# Editing a minibinder against an ImmA/IrrE family metallo-endopeptidase

The target was an ImmA/IrrE family metallo-endopeptidase from Candidatus Saccharibacteria.

Target sequence: MSSLIKNLESKFPDMTFAEGPRAHWSPDTQTVYYDPKERHADWVLLHETSHAALNHHRYVRDIELLDIEREAWSYAVEQLAPQYSITIDPTFIETQLDTYRDWIHSKSTCPHCQSNGFERQKHNYCCPHCGSSWQTNIGIDVGIRRVISSR

Starting binder sequence: NKLKEFFEKYIKKRKMSPGQQLFFFLEYLIRKIRKGEKIDEEEIKIFKELYKKLLKSLKEKGKLTEEEVKKFLKNIEKELENIDEYIENI

Structure prediction before any mutation:
Amino acid sequence: MSSLIKNLESKFPDMTFAEGPRAHWSPDTQTVYYDPKERHADWVLLHETSHAALNHHRYVRDIELLDIEREAWSYAVEQLAPQYSITIDPTFIETQLDTYRDWIHSKSTCPHCQSNGFERQKHNYCCPHCGSSWQTNIGIDVGIRRVISSR
Amino acid sequence: NKLKEFFEKYIKKRKMSPGQQLFFFLEYLIRKIRKGEKIDEEEIKIFKELYKKLLKSLKEKGKLTEEEVKKFLKNIEKELENIDEYIENI
């Protein structure tokens, strides 16, 4: 872990790396946070570094977050991991993407008919089958709360 | 069809619910549309199969009646006449 951090700092001299309780890229502080106690911490570090290298910071719809996460994994696998003799297991990547899929699936499940709904506007979902609309909360790490709109 | 083979293999190993399977495939279709690609006939067939599987599961759980399943299947057949518009209006 510490040798990988030094190598990444050398490759990306303008990036800031900091240890924290949860690995993530913070566009607000321009800091890659890593957790050396996390399972496959080196793979996750390369992933978060990839967000920074790609300058990820904003998305409009929740499904775009999946594209952002997929792009970061592709960059980590193709551009970073080979330089440090790291092989990231594709099954691990799909498992990580599944956390976002499950979160968005939960937000998009129609509270009326249980069919798959879609986000028409940021945090506003609708069901194309029964016409229901609902709002969701913002946080990915917080329980999902739906406020059903009249329709 | 390498994507379909990967999809089937992955679903079997992970035990996705019918709703999760449909969402996974919808995510793929949305990405395809956003790249400017068209949805082909095989992809429409897969969507119908996954949608039918979801509706059957919801009926078995008591969430939908047989009449509601028939109604939703009829509606989705109409929507899939222009699947690109259906996905874009999501």
């Amino acid at each position: 872990m510490s040798s990988l951090i030094k190598n990444l700092e050398s490759k990306f001299p303008d990036m800031t790396f900091a240890e924290g309780p949860r690995a993530h890229w913070s566009p607000d502080t321009q800091t890659v946070y890593y957790d050396p106690k996390e399972r496959h911490a080196d793979w996750v570090l390369l992933h978060e570094t990839s967000h920074a290298a790609l300058n990820h910071h904003r998305y409009v719809r929740d499904i775009e977050l999946l594209d952002i996460e997929r792009e970061a994994w592709s960059y980590a696998v193709e551009q970073l991991a080979p330089q440090y003799s790291i092989t990231i297991d594709p099954t691990f990547i799909e498992t990580q993407l599944d956390t976002y899929r499950d979160w968005i699936h939960s937000k998009s499940t129609c509270p009326h008919c249980q069919s798959n709904g879609f986000e028409r506007q940021k945090h506003n979902y609708c069901c194309p089958h029964c016409g229901s609309s609902w709002q969701t909360n913002i946080g990915i790490d917080v329980g999902i709360r739906r406020v059903i709109s009249s329709r | 069809n390498k994507l379909k083979e990967f999809f089937e293999k992955y679903i079997k190993k992970r035990k996705m619910s019918p709703g999760q399977q449909l969402f996974f495939f919808l995510e793929y279709l949305i990405r395809k549309i956003r790249k400017g690609e068209k949805i082909d006939e095989e992809e429409i067939k897969i969507f119908k199969e996954l949608y039918k599987k979801l509706l059957k599961s919801l009926k078995e759980k008591g969430k939908l009646t047989e009449e509601e399943v028939k109604k939703f299947l009829k509606n989705i057949e109409k929507e899939l006449e222009n699947i690109d518009e259906y996905i874009e209006n999501i």

All structures and outcomes described here were predicted computationally, and none was tested by experiment.

## 1. Ile30→Phe/Arg34→Glu

The first candidate altered two residues in the binder's second helix: Ile30, which rested against target Ile63, and Arg34, which grazed it. Predicted affinity decreased relative to the starting design, which remained the reference. The candidate could not be placed reliably on the target. Either crowding by the ring or the reversed charge might have been responsible.

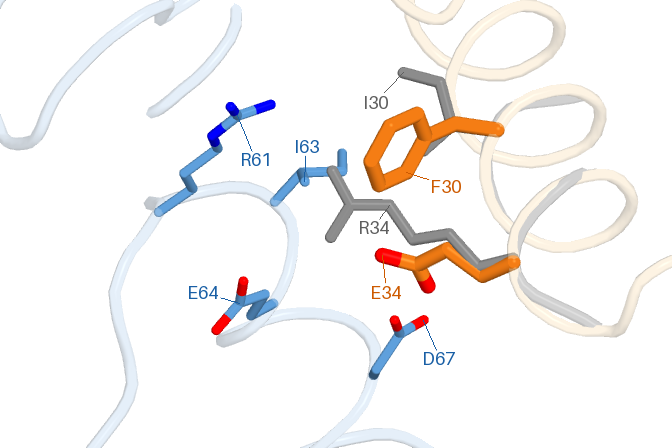
Ile30→Phe/Arg34→Glu overlaid on the reference pose, with old side chains gray, new ones orange, and target Arg61, Ile63, Glu64 and Asp67 blue. Dashes in these pictures mark polar contacts in a single prediction; some don't hold up in repeat predictions, and the text doesn't count them.

## 2. Phe6→Asn

Binder Phe6, a first-helix residue without consistent target contact, was replaced by asparagine. The result was a predicted loss, with no dependable binding geometry. Interface contacts did not explain this, though the aromatic ring may have supported the binder's own fold.

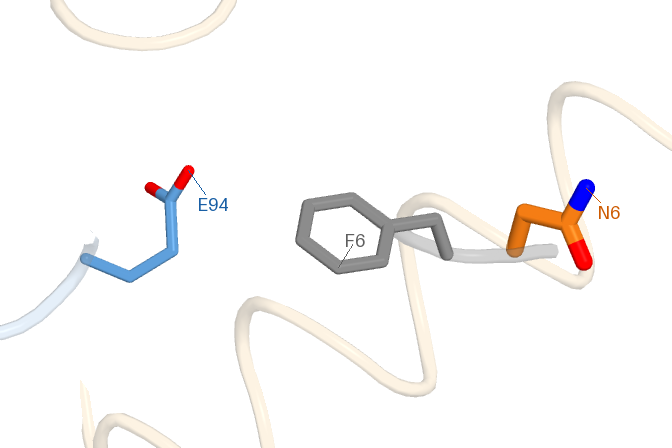
Phe6→Asn overlaid on the reference pose, with target Glu94.

## 3. Tyr10→Leu/Arg14→Lys

Binder Tyr10, in the first helix, lay against target Glu94, while Arg14 in the following loop formed salt bridges with target Asp98 and Asp102. Changing them to leucine and lysine decreased predicted affinity and left the pose uncertain. Since lysine preserved the charge, the cost may have come from losing arginine's broad hydrogen-bonding group, the tyrosine ring, or both.

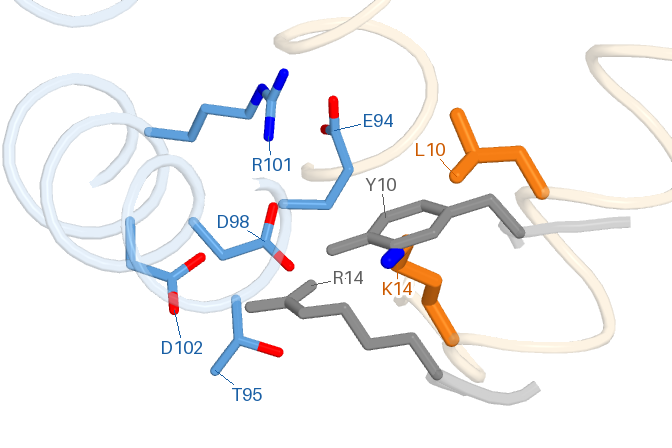
Tyr10→Leu/Arg14→Lys overlaid on the reference pose, with target Glu94, Asp98 and Asp102.

## 4. Phe72→Tyr/Ile76→Leu

Two conservative edits fell in the binder's fourth helix, where Phe72 touched target Cys113 and Ile76 brushed target His129. Together they produced a predicted loss. No reliable complex emerged, so the added hydroxyl and the shifted side-chain branch could not be judged separately.

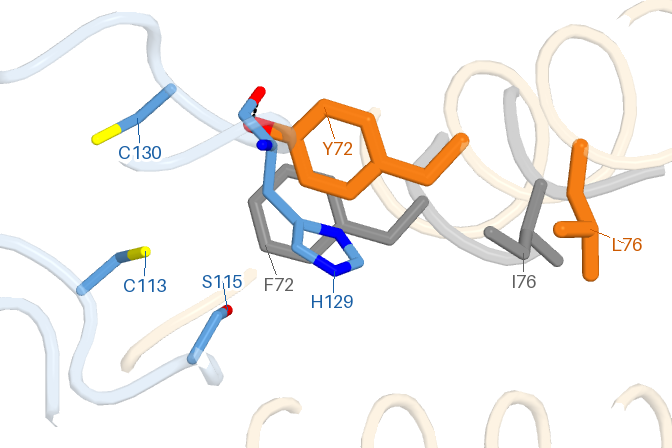
Phe72→Tyr/Ile76→Leu beside target Cys113, Ser115, His129 and Cys130.

## 5. Gly19→Ser

Serine replaced Gly19, which sat in the binder's second helix and made a backbone hydrogen bond with target His105. Predicted affinity increased, and this candidate became the reference.

Ser19 hydrogen-bonded to target His105 and added a backbone hydrogen bond with target Asn116. Elsewhere, binder Leu58 gained contact with target Ser115. A small hydroxyl-bearing side chain probably suited this polar spot, and replacing flexible glycine may also have steadied the helix.

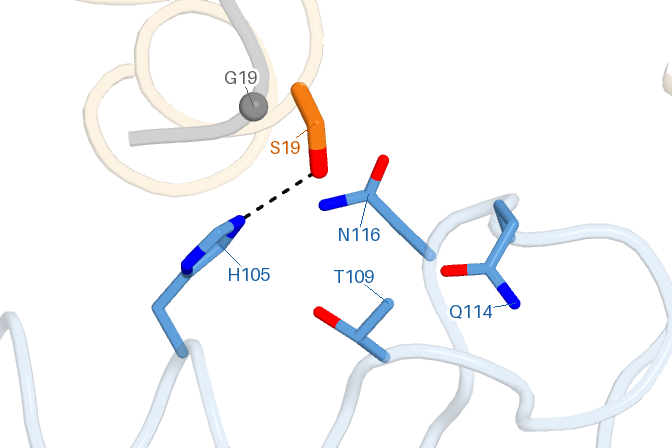
Gly19→Ser among target His105, Thr109, Gln114 and Asn116.

## 6. Arg31→Leu

Arg31, in the binder's second helix, lay against target Arg70, bringing two positive charges close together. Substituting neutral leucine caused a large predicted loss, and the binder had no well-defined placement. Arginine's long reach or polar tip may have been worth more than any repulsion cost, so nearby like charges were not sufficient evidence of a flaw.

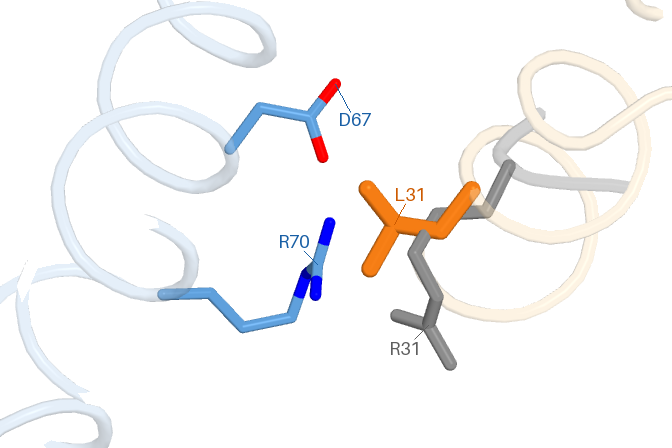
Arg31→Leu opposite target Asp67 and Arg70.

## 7. Ser19→Lys/Arg31→Lys

Lysine replaced both binder Ser19, the partner of target His105 and Asn116, and binder Arg31, the neighbor of target Arg70. Predicted affinity decreased sharply, with no trustworthy pose. Lysine may have been too long for the space serine occupied, although the edit at position 31 could also have contributed.

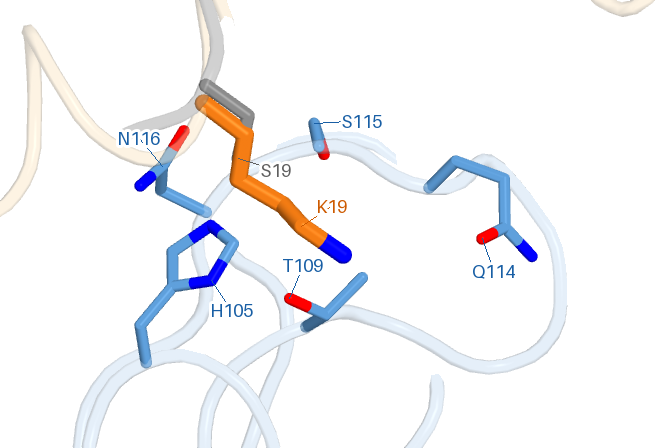
Ser19→Lys overlaid on the reference pose, with target His105, Gln114, Ser115 and Asn116.

## 8. Arg34→Tyr

In the current reference, binder Arg34 formed a salt bridge with target Asp67. Exchanging it for tyrosine left predicted affinity essentially unchanged, and the edit was not kept. Tyr34 made only glancing contact with target Ile63 and Glu64, which suggested that the lost salt bridge had contributed little.

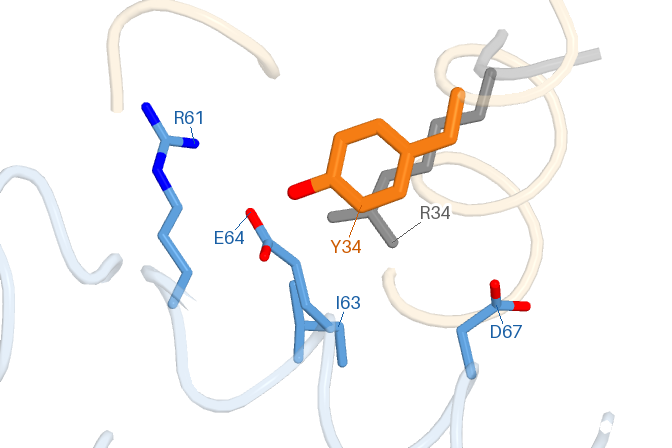
Arg34→Tyr near target Arg61, Ile63, Glu64 and Asp67.

## 9. Ser19→Asn/Leu58→Gln

This candidate put amides at binder Ser19, which bonded to target His105 and Asn116, and at third-helix Leu58, which covered target Gln114 and Ser115. A large predicted loss followed, and the binding arrangement was unresolved. The result again fitted a size limit at position 19, but giving up leucine's nonpolar surface was an equally plausible cause.

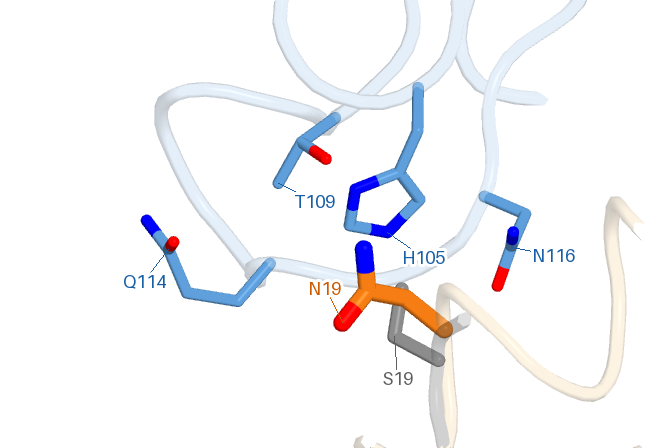
Ser19→Asn overlaid on the reference pose, with target His105, Thr109, Gln114 and Asn116.

## 10. Phe24→Tyr/Phe72→Tyr

Two binder phenylalanines each received a hydroxyl. Phe24, in the second helix, had leaned on target Arg101, and Phe72 by now lay against target His129. The pair brought a large predicted gain, and both edits entered the reference.

Tyr24 kept the contact with target Arg101, reached Asp98 and hydrogen-bonded to Asp102. Tyr72 stayed against target His129 and hydrogen-bonded to its backbone. Meanwhile, binder Arg14 and Phe23 lost their packing against target Asp98 and Ile63, respectively, and binder Arg31 approached the like charge of target Arg101. Each tyrosine apparently added a polar anchor while preserving ring contact, but neither was tested alone. Tyr72 had also appeared in candidate 4, so that loss may have reflected Leu76 or the different background.

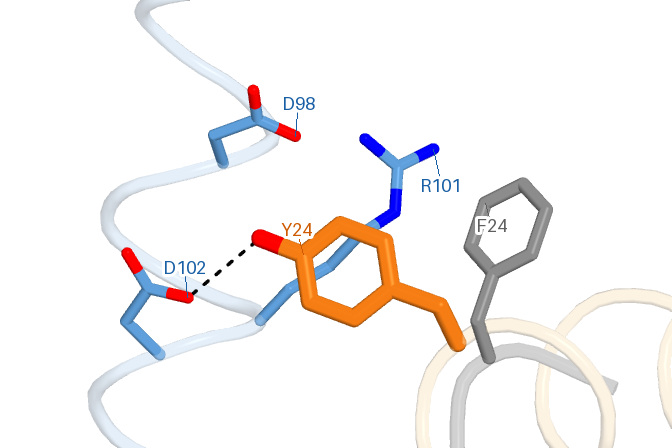
Phe24→Tyr beside target Asp98, Arg101 and Asp102.

## 11. Asn89→Gln

Asn89, in the binder's fifth helix, had no persistent target contact and was lengthened to glutamine. There was no appreciable predicted gain or loss, so the reference stood.

Gln89 made a backbone hydrogen bond with target Arg61 and touched target Phe118. Binder Lys9, Ile30 and Arg34 also picked up contacts with target Glu94, Ile63 and Asp67, respectively. These additions did not explain the flat outcome.

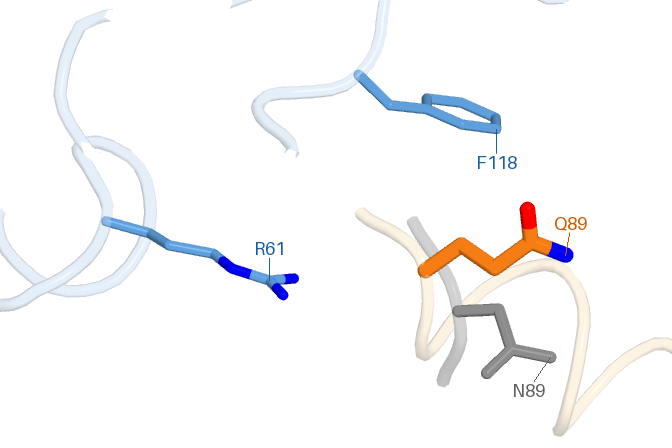
Asn89→Gln near target Arg61 and Phe118.

## 12. Tyr24→Glu

Glutamate took the place of binder Tyr24, which had contacted target Asp98 and Arg101 and hydrogen-bonded to Asp102. Predicted affinity decreased steeply, and no convincing complex was obtained. Although glutamate can pair with arginine, here it probably placed a negative charge beside two aspartates while also removing the ring.

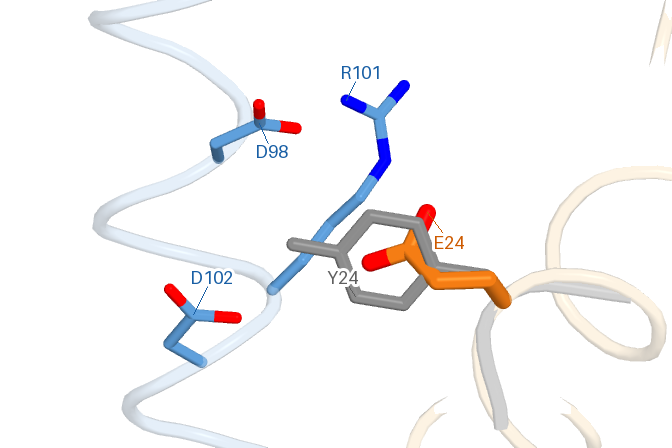
Tyr24→Glu overlaid on the reference pose, with target Asp98, Arg101 and Asp102.

## 13. Leu55→Phe

Leu55, in the binder's third helix, only just reached target His129. Enlarging it to phenylalanine yielded a predicted gain, and the edit was carried forward.

Phe55 settled against target His129, although binder Tyr51 lost its hydrogen bond to that residue. Binder Leu26, Leu54 and Lys63 gained contacts with target Phe118, Ser115 and Gln114, respectively. The broader ring probably filled space beside the histidine that leucine had left open.

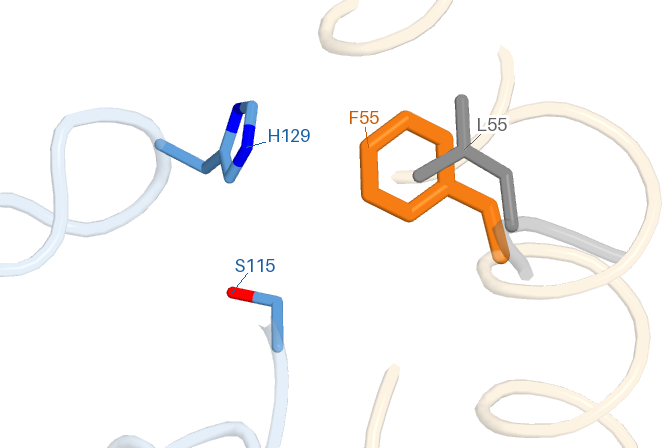
Leu55→Phe beside target Ser115 and His129.

## 14. Phe23→Ser/Leu58→Val

Binder Phe23, in the second helix, nestled among target Arg101, Ile104 and His105, while binder Leu58 met target Gln114 and Ser115. Shrinking them to serine and valine led to a large predicted loss and an indeterminate pose. Both edits removed nonpolar surface, which probably left gaps at the interface, but their shares could not be separated.

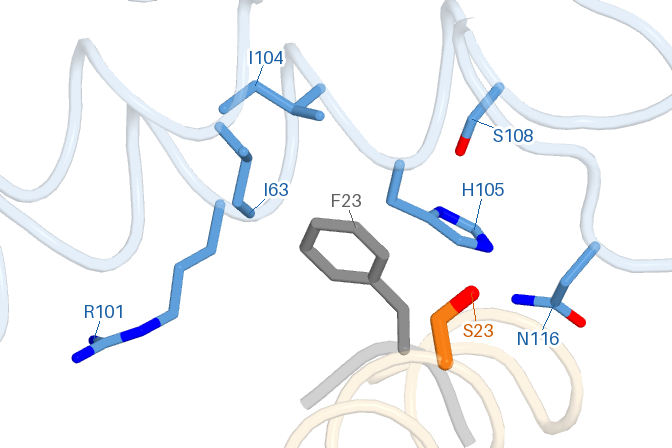
Phe23→Ser overlaid on the reference pose, with target Ile63, Arg101, Ile104 and His105.

## 15. Leu54→Phe

Leu54, in the binder's third helix, rested on target Ser115 and was enlarged to phenylalanine. Predicted affinity decreased greatly, so leucine stayed.

Phe54 touched both target Gln114 and Ser115, and binder Ile30 regained contact with target Ile63. However, binder Ser19 and Gln20 lost their backbone hydrogen bonds with target Asn116 and His105, respectively, and binder Leu22 parted from Asn116. The ring seemed to act as a wedge, gaining local contact while displacing the start of the second helix.

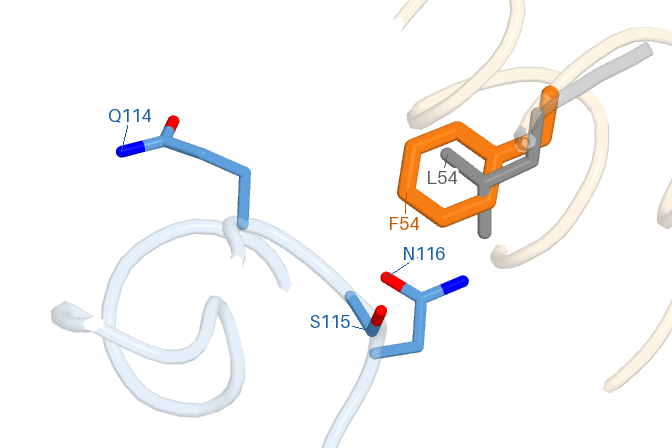
Leu54→Phe against target Gln114, Ser115 and Asn116.

## 16. Ile30→Leu

Binder Ile30, which only skimmed target Ile63 in the reference, was changed to its isomer leucine. A predicted gain made this candidate the new reference.

Both Leu30 and binder Phe23 now sat against target Ile63. Binder Glu88 gained a backbone hydrogen bond with target Arg61, although binder Arg34 drew near that positive charge and binder Leu26 left target Phe118. Moving the branch farther from the backbone probably improved the fit without adding bulk, and leucine also tends to suit helices better.

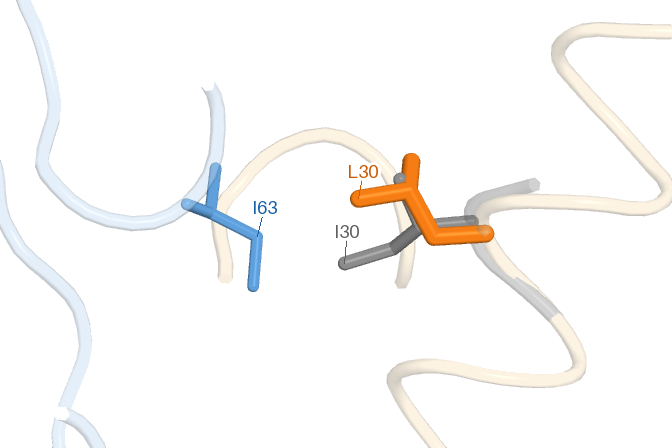
Ile30→Leu beside target Ile63.

## The resulting design

Candidate 16 was the best overall. It carried Gly19→Ser/Phe24→Tyr/Ile30→Leu/Leu55→Phe/Phe72→Tyr and showed a large predicted gain over the start, with a confidently modelled interface.

Final binder sequence: NKLKEFFEKYIKKRKMSPSQQLFYFLEYLLRKIRKGEKIDEEEIKIFKELYKKLFKSLKEKGKLTEEEVKKYLKNIEKELENIDEYIENI

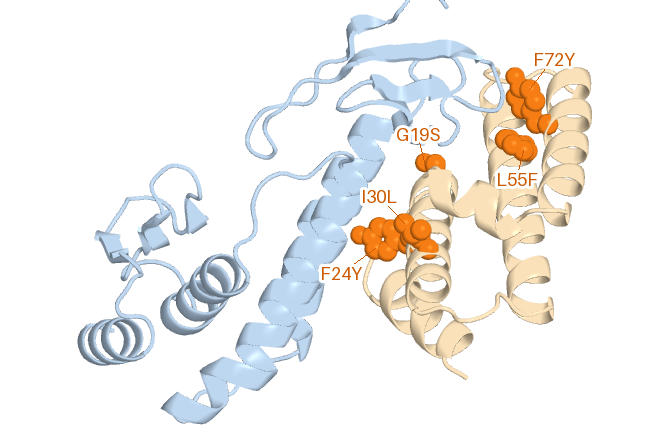
The whole final complex, with the target pale blue, the binder pale orange and side chains that differ from the start as orange spheres.

## What the target wanted from a binder

The predictions favored an interface built on the binder's second helix. They preferred a small polar residue at position 19 for target His105 and Asn116, tyrosine at 24 for target Asp98, Arg101 and Asp102, and leucine at 30 for target Ile63. Binder Phe23 and Arg31 appeared worth retaining. Binder Glu27 formed salt bridges with target Arg70 and Arg101, though no edit tested it.

Against the target's loops, the favored design placed aromatic rings at binder positions 55 and 72 around target His129, and kept leucines at 54 and 58 beside target Ser115. Support for the tyrosines at 24 and 72 applied to them as a pair.

The predictions argued against glutamate at binder position 24, leucine at 31, phenylalanine at 54 and asparagine at 6. Less directly, paired edits cautioned against larger residues at 19, smaller ones at 23 and 58, and replacing Tyr10 and Arg14 together. Added bulk was favored where it seemed to fill a gap while leaving the second helix's hydrogen bonds intact.